The target is a putative quinol monooxygenase from Pseudomonas: MSTTELENTQVHIIATLKAIAGEESRLAEMLSVLVSASRAEPGCIHYVLHVDTEHSGTFVIYEAWSSQAALDEHTTTAHFLSFVSAAESLCSEPTHLQTLKLIR

The starting design is a 79-residue minibinder: SRARARRRRKRLREILIALEVYRRYNWGSRSLYDKIEREAREEMEDPDVDEENRALLEEILDKVEELRRILREREEAAQ

Co-folded model of the target and the binder:
């Protein structure tokens, strides 16, 4: 497998979610469930939840998936689908996603 | 049964929300879209699918076609 193919295999993501005022604790609970279930997936390398210390109710997830196929599988799971369904009523704006490539 | 139809409807609506997420963020792959389409077409052949769930399945198929078009355009732009 070429170096380019190996570098293009992993998918890294930063996801930023902003809670509707008053929904911060509920979003955090839903995210904790999502994190736990996502970490159990065979293709999950990292799935780490953070809260922004300066913006109340802003959460950031760092994700790393072993391949595009692993990420695709993640987006079809019950825990992912349940979360995105609930997120419409919990988030004040669309989730911001950055897709990243590991370079070092 | 009505409970099964409600569970299917909930799942199909979740898929539609996920498809809108894929569209918004340019997320997903050809193989993912193919899988969703194949499964939706298989479900449409189930005689127990009610009219509301059939309409949701048709909507899923329409959105998958839109996502394929967007993916093709994105791939061509990256050339």
């Amino acid at each position: 497998m070429s170096t380019t193919e190996l570098e293009n295999t992993q998918v890294h993501i930063i996801a930023t979610l902003k809670a509707i005022a008053g929904e911060e604790s509920r979003l955090a609970e839903m995210l904790s469930v999502l994190v736990s279930a996502s970490r159990a997936e065979p293709g999950c390398i990292h799935y780490v939840l953070h809260v922004d210390t300066e913006h109340s109710g802003t959460f950031v997830i760092y994700e790393a998936w072993s391949s595009q196929a692993a990420l695709d599988e993640h987006t079809t799971t019950a825990h992912f689908l349940s979360f995105v369904s609930a997120a419409e009523s919990l988030c004040s704006e669309p989730t911001h996603l950055q897709t990243l490539k590991l370079i070092r | 049964s009505r409970a099964r139809a409600r569970r299917r409807r909930k799942r199909l609506r979740e898929i539609l929300i996920a498809l809108e997420v894929y569209r918004r963020y340019n997320w997903g792959s050809r193989s993912l879209y193919d899988k969703i389409e194949r499964e939706a077409r298989e479900e449409m052949e189930d005689p127990d699918v009610d009219e509301e769930n059939r309409a949701l399945l048709e909507e899923i198929l329409d959105k998958v076609e839109e996502l394929r078009r967007i993916l093709r355009e994105r791939e061509e732009a990256a050339q």

The site spans a helical stretch of the target, including Asp72, Thr75, Leu81 and Val84, and reaches Thr95 in a loop and Leu97 in a strand. The binder meets it with its first helix, the following loop and the start of its second helix. All structures and binding outcomes here are computed, not measured. Each trial makes one swap in the parent, the best design so far.

## Trial 1: Ser29

The binder's loop residue Ser29 hydrogen-bonds to the target's Asp72. What does p.Ser29Asp do to recognition? Predicted recognition suffers badly, and no reliable complex emerges. Facing one carboxylate with another probably turns a hydrogen bond into repulsion.

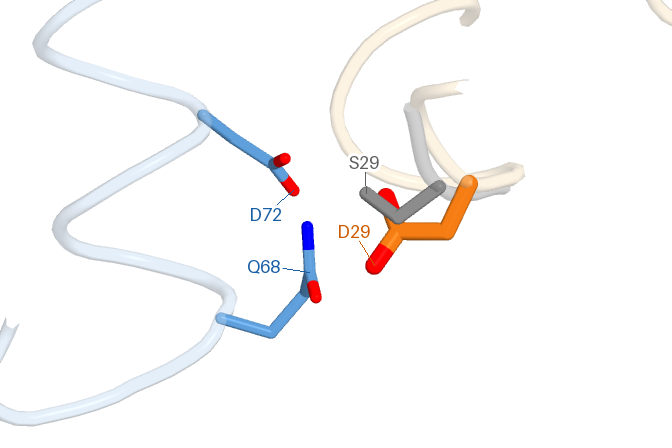
The p.Ser29Asp swap beside target Gln68 and Asp72, with the old side chain gray, the new one orange and target residues blue. Each close-up shows one of several predicted models, with close polar atoms joined by dashes; the discussion ignores those that don't recur across predictions.

## Trial 2: Trp27

In the same loop, Trp27 rests against the target's Ile13, Leu71, Thr75 and Leu97. Before we order p.Trp27Leu, does it hurt binding? No, it is predicted to help, and this variant becomes the parent.

Leucine keeps only the Leu97 contact. Elsewhere, binder Ala18 gains target Leu81, Val21 gains Phe80 and Ser29 gains Gln68, while Ile17 loses Ser85 and Glu88. A less bulky hydrophobic group may let the binder settle differently.

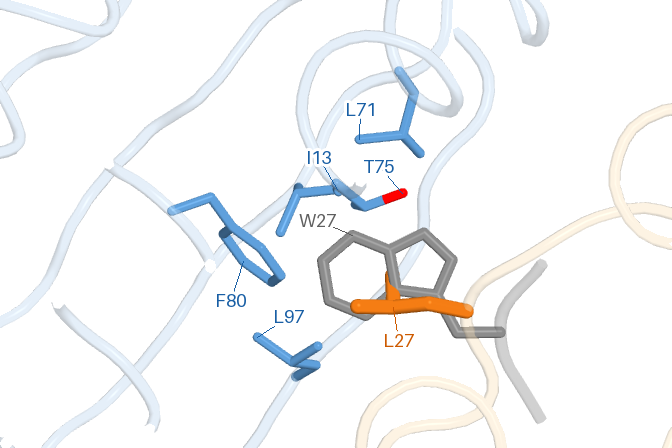
The p.Trp27Leu swap among target Ile13, Leu71, Thr75, Phe80 and Leu97.

## Trial 3: Leu27

The parent's Leu27 touches target Leu97. Which word fits binding with p.Leu27Lys, stronger or weaker? Much weaker, by prediction, with no dependable placement of the binder. A charge is probably costly in these hydrophobic surroundings.

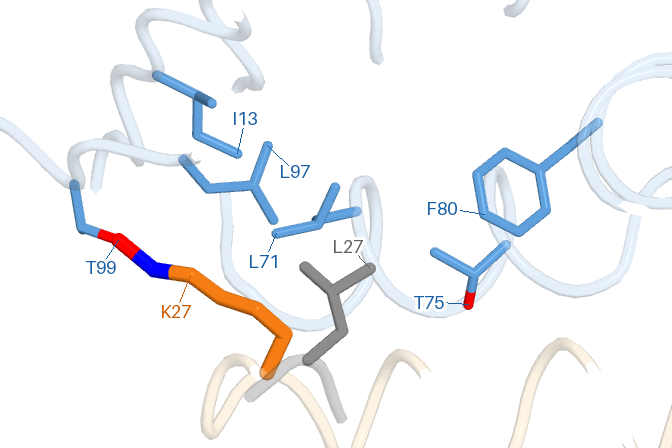
The p.Leu27Lys swap near target Ile13, Leu71, Phe80 and Leu97.

## Trial 4: Leu27

Would p.Leu27Ala, shortening the side chain that meets target Leu97, bind less well than the parent? Yes, far less well in the prediction, which leaves the complex uncertain. Alanine is nonpolar, but its methyl group is probably too short to fill the space.

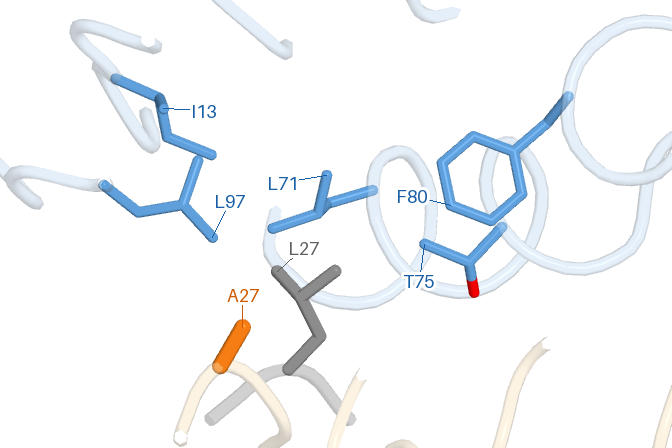
The p.Leu27Ala swap near target Ile13, Leu71, Phe80 and Leu97.

## Trial 5: Tyr22

On the first helix, Tyr22 lies against target Thr75 and hydrogen-bonds to its backbone. How does p.Tyr22Glu affect recognition? Modelled recognition falls sharply, and no convincing arrangement appears. Glutamate lacks both the ring and the hydrogen-bond donor, which may explain the loss.

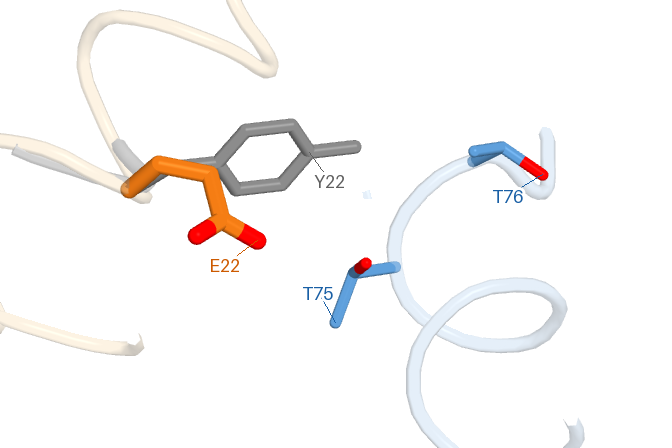
The p.Tyr22Glu variant laid onto the parent's pose, beside target Thr75 and Thr76.

## Trial 6: Tyr25

Also on that helix, Tyr25 touches target Pro94, Thr95 and Leu97 and hydrogen-bonds to the Thr95 backbone. Would p.Tyr25Arg harm binding? Yes, predicted binding suffers greatly, and the binder cannot be placed reliably. Arginine can donate hydrogen bonds, but its flexible, charged chain seems a poor substitute for a ring.

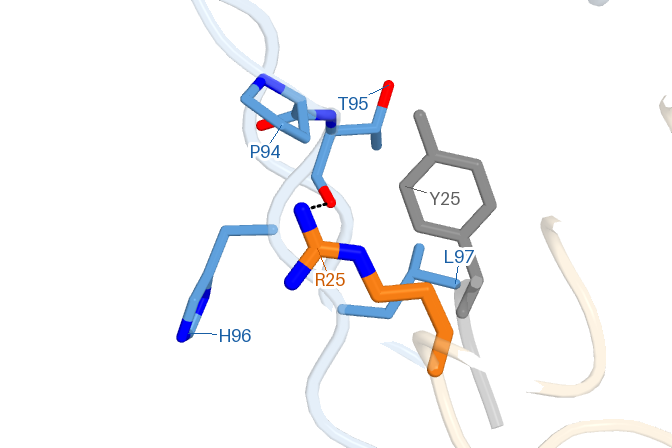
The p.Tyr25Arg swap beside target Pro94, Thr95, His96 and Leu97.

## Trial 7: Leu27

With p.Leu27Asn, a polar amide replaces the leucine against target Leu97. Is binding stronger or weaker? It is computed to be far weaker, without a trustworthy complex. Asparagine is close to leucine in size, so the position appears to need hydrophobic character as well as a suitable volume.

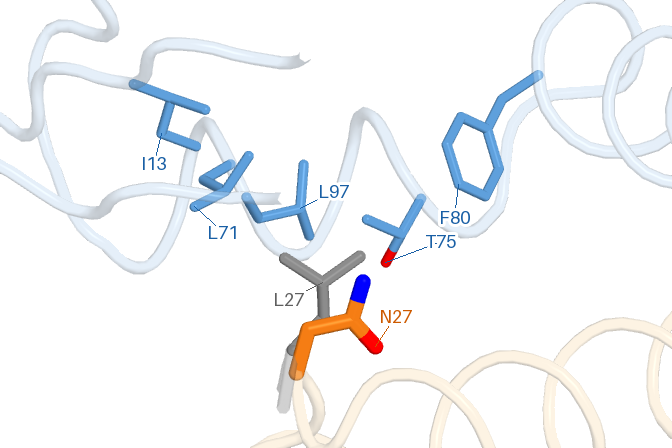
The p.Leu27Asn swap near target Ile13, Leu71, Phe80 and Leu97.

## Trial 8: Val21

The first helix's Val21 nestles against target Phe80 and Val84. Would p.Val21Lys fall short of the parent? Yes, predicted binding is far poorer, and the binder's position is unresolved. A long, charged side chain probably cannot fit comfortably against this nonpolar patch.

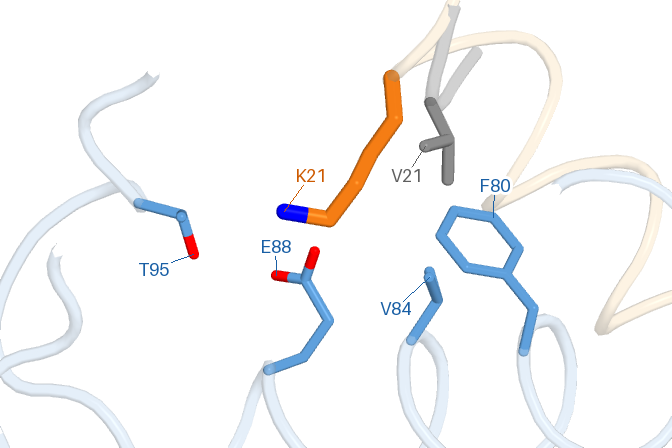
The p.Val21Lys swap near target Phe80, Val84, Glu88 and Thr95.

## Trial 9: Tyr25

The swap p.Tyr25Phe keeps the ring beside target Pro94, Thr95 and Leu97 but removes its hydroxyl. What happens to recognition? It is predicted to suffer. Phenylalanine still meets Thr95 and Leu97, but the backbone hydrogen bond and the Pro94 contact disappear, suggesting that the hydroxyl helps seat the ring.

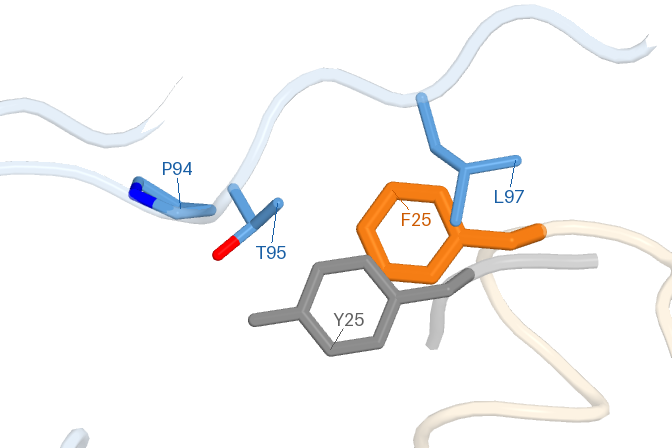
The p.Tyr25Phe swap beside target Pro94, Thr95 and Leu97.

## Trial 10: Glu14

In the parent, Glu14 on the first helix has no lasting contact with the target. Does p.Glu14Tyr cost any binding? Yes, modelled binding weakens. Tyrosine does reach target Leu81, so the contacts do not explain the decline.

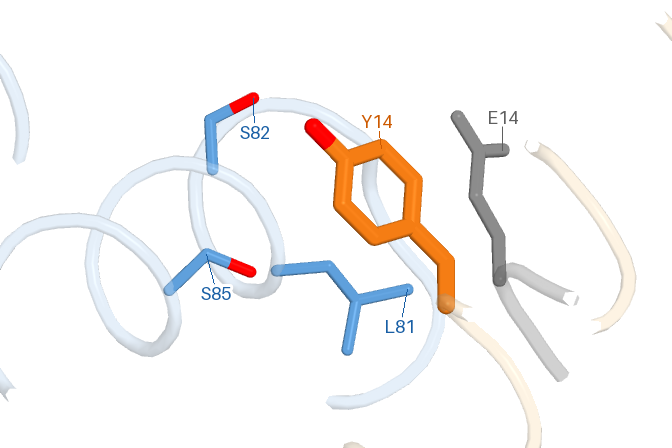
The p.Glu14Tyr swap near target Leu81, Ser82 and Ser85.

## Trial 11: Ile17

One turn along, Ile17 also makes no consistent target contact in the parent. Is binding with p.Ile17Phe stronger or weaker? Much stronger, by prediction, and this variant becomes the parent. The ring lies against target Leu81, Val84 and Ser85, apparently covering a largely hydrophobic surface that isoleucine reaches poorly.

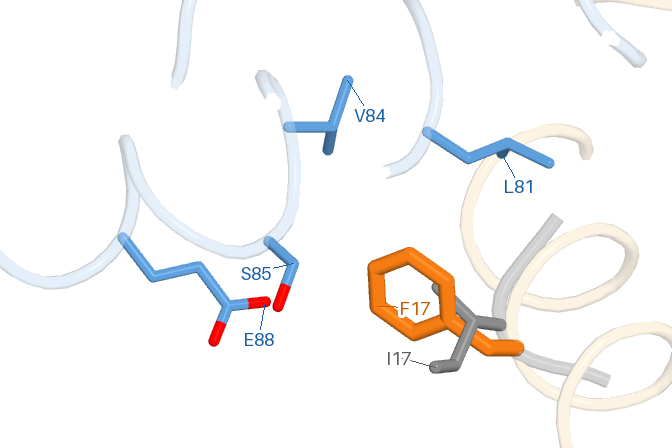
The p.Ile17Phe swap beside target Leu81, Val84, Ser85 and Glu88.

## Trial 12: Val21

Val21 still meets target Phe80 and Val84. Would p.Val21Phe bind less well than the parent? Yes, far less well, the prediction says. The ring keeps those contacts and adds Leu97, but binder Phe17 and Ala18 lose target Leu81, and Ser29 loses Gln68. The extra bulk probably levers neighbouring residues away.

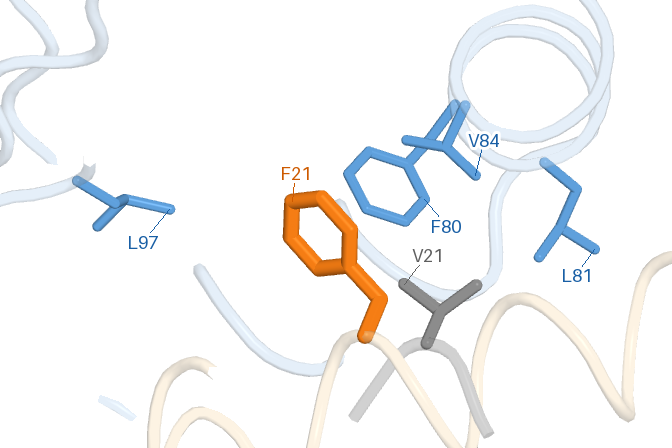
The p.Val21Phe swap among target Phe80, Leu81, Val84 and Leu97.

## Trial 13: Tyr25

In this parent, Tyr25 rests on target Thr95 and Leu97. How does p.Tyr25Trp change recognition? Predicted recognition declines. Tryptophan retains those contacts and adds Phe80 and Val84, so the contacts leave the result unexplained. Its larger ring may simply fit less well.

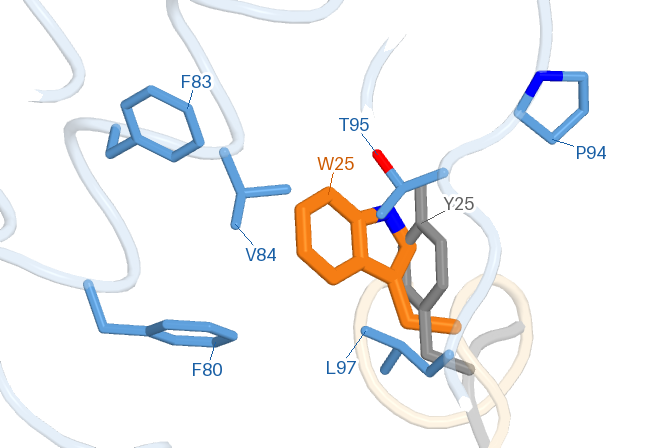
The p.Tyr25Trp swap among target Phe80, Val84, Pro94, Thr95 and Leu97.

## Trial 14: Ile15

Ile15, on the first helix, has no regular partner on the target. If we order p.Ile15Leu, does binding suffer? No, the swap is predicted to be essentially neutral. Leucine also stays clear of the target, so the interface probably feels little difference. The parent keeps Ile15.

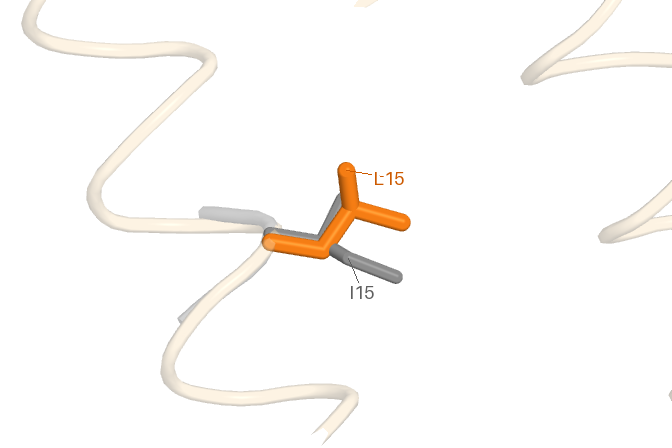
The p.Ile15Leu swap, with no target residue close enough to draw.

## Trial 15: Tyr25

The swap p.Tyr25Thr puts a short, hydroxyl-bearing side chain where the ring meets target Thr95 and Leu97. Does that mean stronger or weaker binding? Far weaker, as modelled. Threonine touches only Leu97, although binder Val21 gains target Leu81 and binder Ser31 hydrogen-bonds to target Asp72. These gains apparently cannot replace the ring's reach.

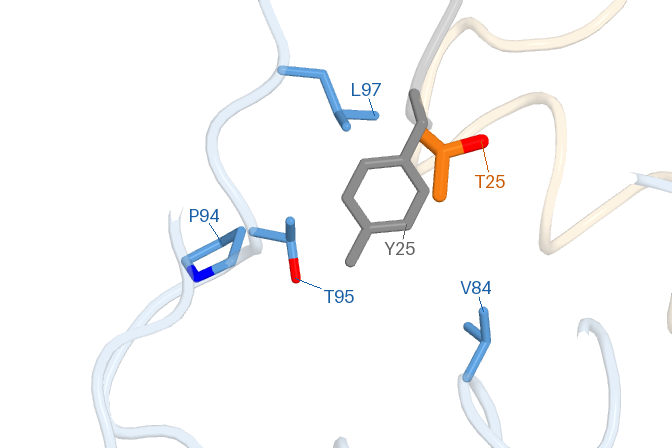
The p.Tyr25Thr swap near target Val84, Pro94, Thr95 and Leu97.

## Trial 16: Tyr22

Tyr22 both touches target Thr75 and hydrogen-bonds to its backbone. Would p.Tyr22Phe bind less well than the parent? Yes, predicted binding drops. The ring stays against Thr75 and binder Leu32 gains target Thr76, but the hydrogen bond is gone. The milder loss than with glutamate suggests that ring and hydroxyl each contribute.

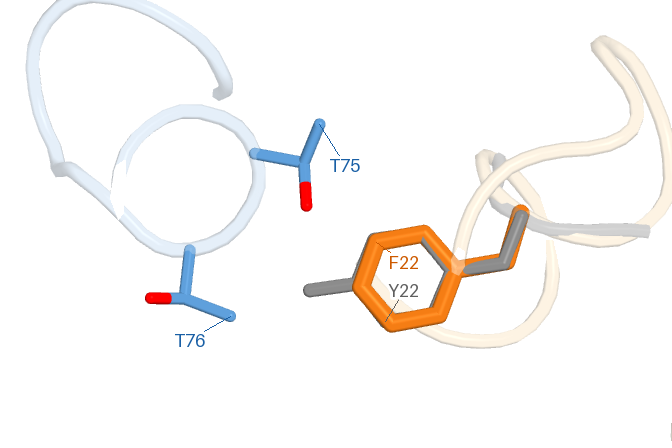
The p.Tyr22Phe swap beside target Thr75 and Thr76.

## Trial 17: Leu32

On the second helix, Leu32 leans against target Asp72. What does p.Leu32Tyr mean for recognition? Computed recognition deteriorates severely, and no credible complex results. The larger ring may crowd the target's helix, though a single substitution cannot establish that.

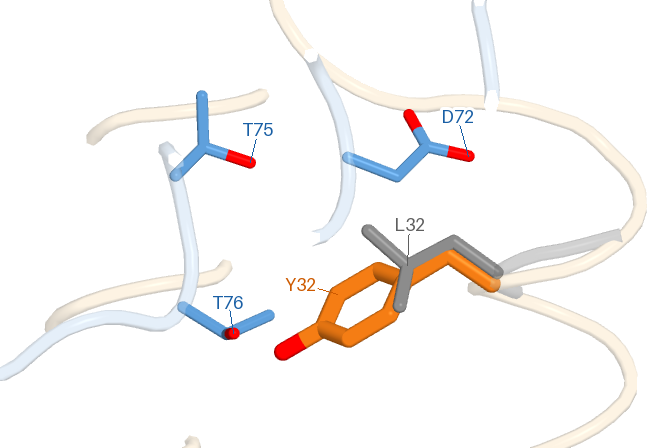
The p.Leu32Tyr variant laid onto the parent's pose, near target Asp72, Thr75 and Thr76.

## The resulting design

The best design overall carries p.Trp27Leu and p.Ile17Phe: SRARARRRRKRLREILFALEVYRRYNLGSRSLYDKIEREAREEMEDPDVDEENRALLEEILDKVEELRRILREREEAAQ

Its interface is predicted with confidence, and its expected binding is far better than that of the starting design.

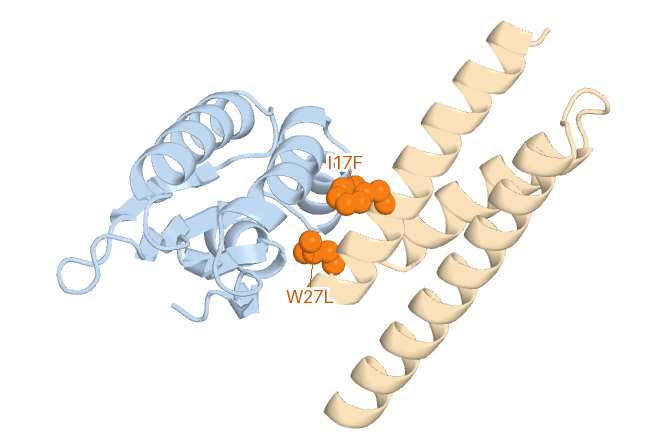
The whole final complex, with the target pale blue, the binder pale orange and the side chains changed from the start as orange spheres.

## What this target wants

The predictions favor hydrophobic side chains sized to their places. Binder position 17 suits phenylalanine, against target Leu81, Val84 and Ser85. Position 21 suits compact valine, against Phe80 and Val84. Position 27 suits leucine, which in the final design touches Thr75 and Leu97.

Tyrosine is favored at 22, where it hydrogen-bonds to the target's Thr75 backbone, and at 25, where it covers Thr95 and Leu97. Near target Asp72, the preferred residues are serine at 29, as a hydrogen-bond partner, and leucine at 32. Binder Ala18 also touches target Leu81, and Arg24 forms a salt bridge with target Glu88, but neither position is tested.

The predictions argue against charge at 21, 22, 25 and 27, an acid at 29, and small or polar residues at 27. They also disfavor shrinking 25 or placing larger rings at 14, 21, 25, 27 or 32. On this surface, touching more of the target does not by itself improve predicted binding.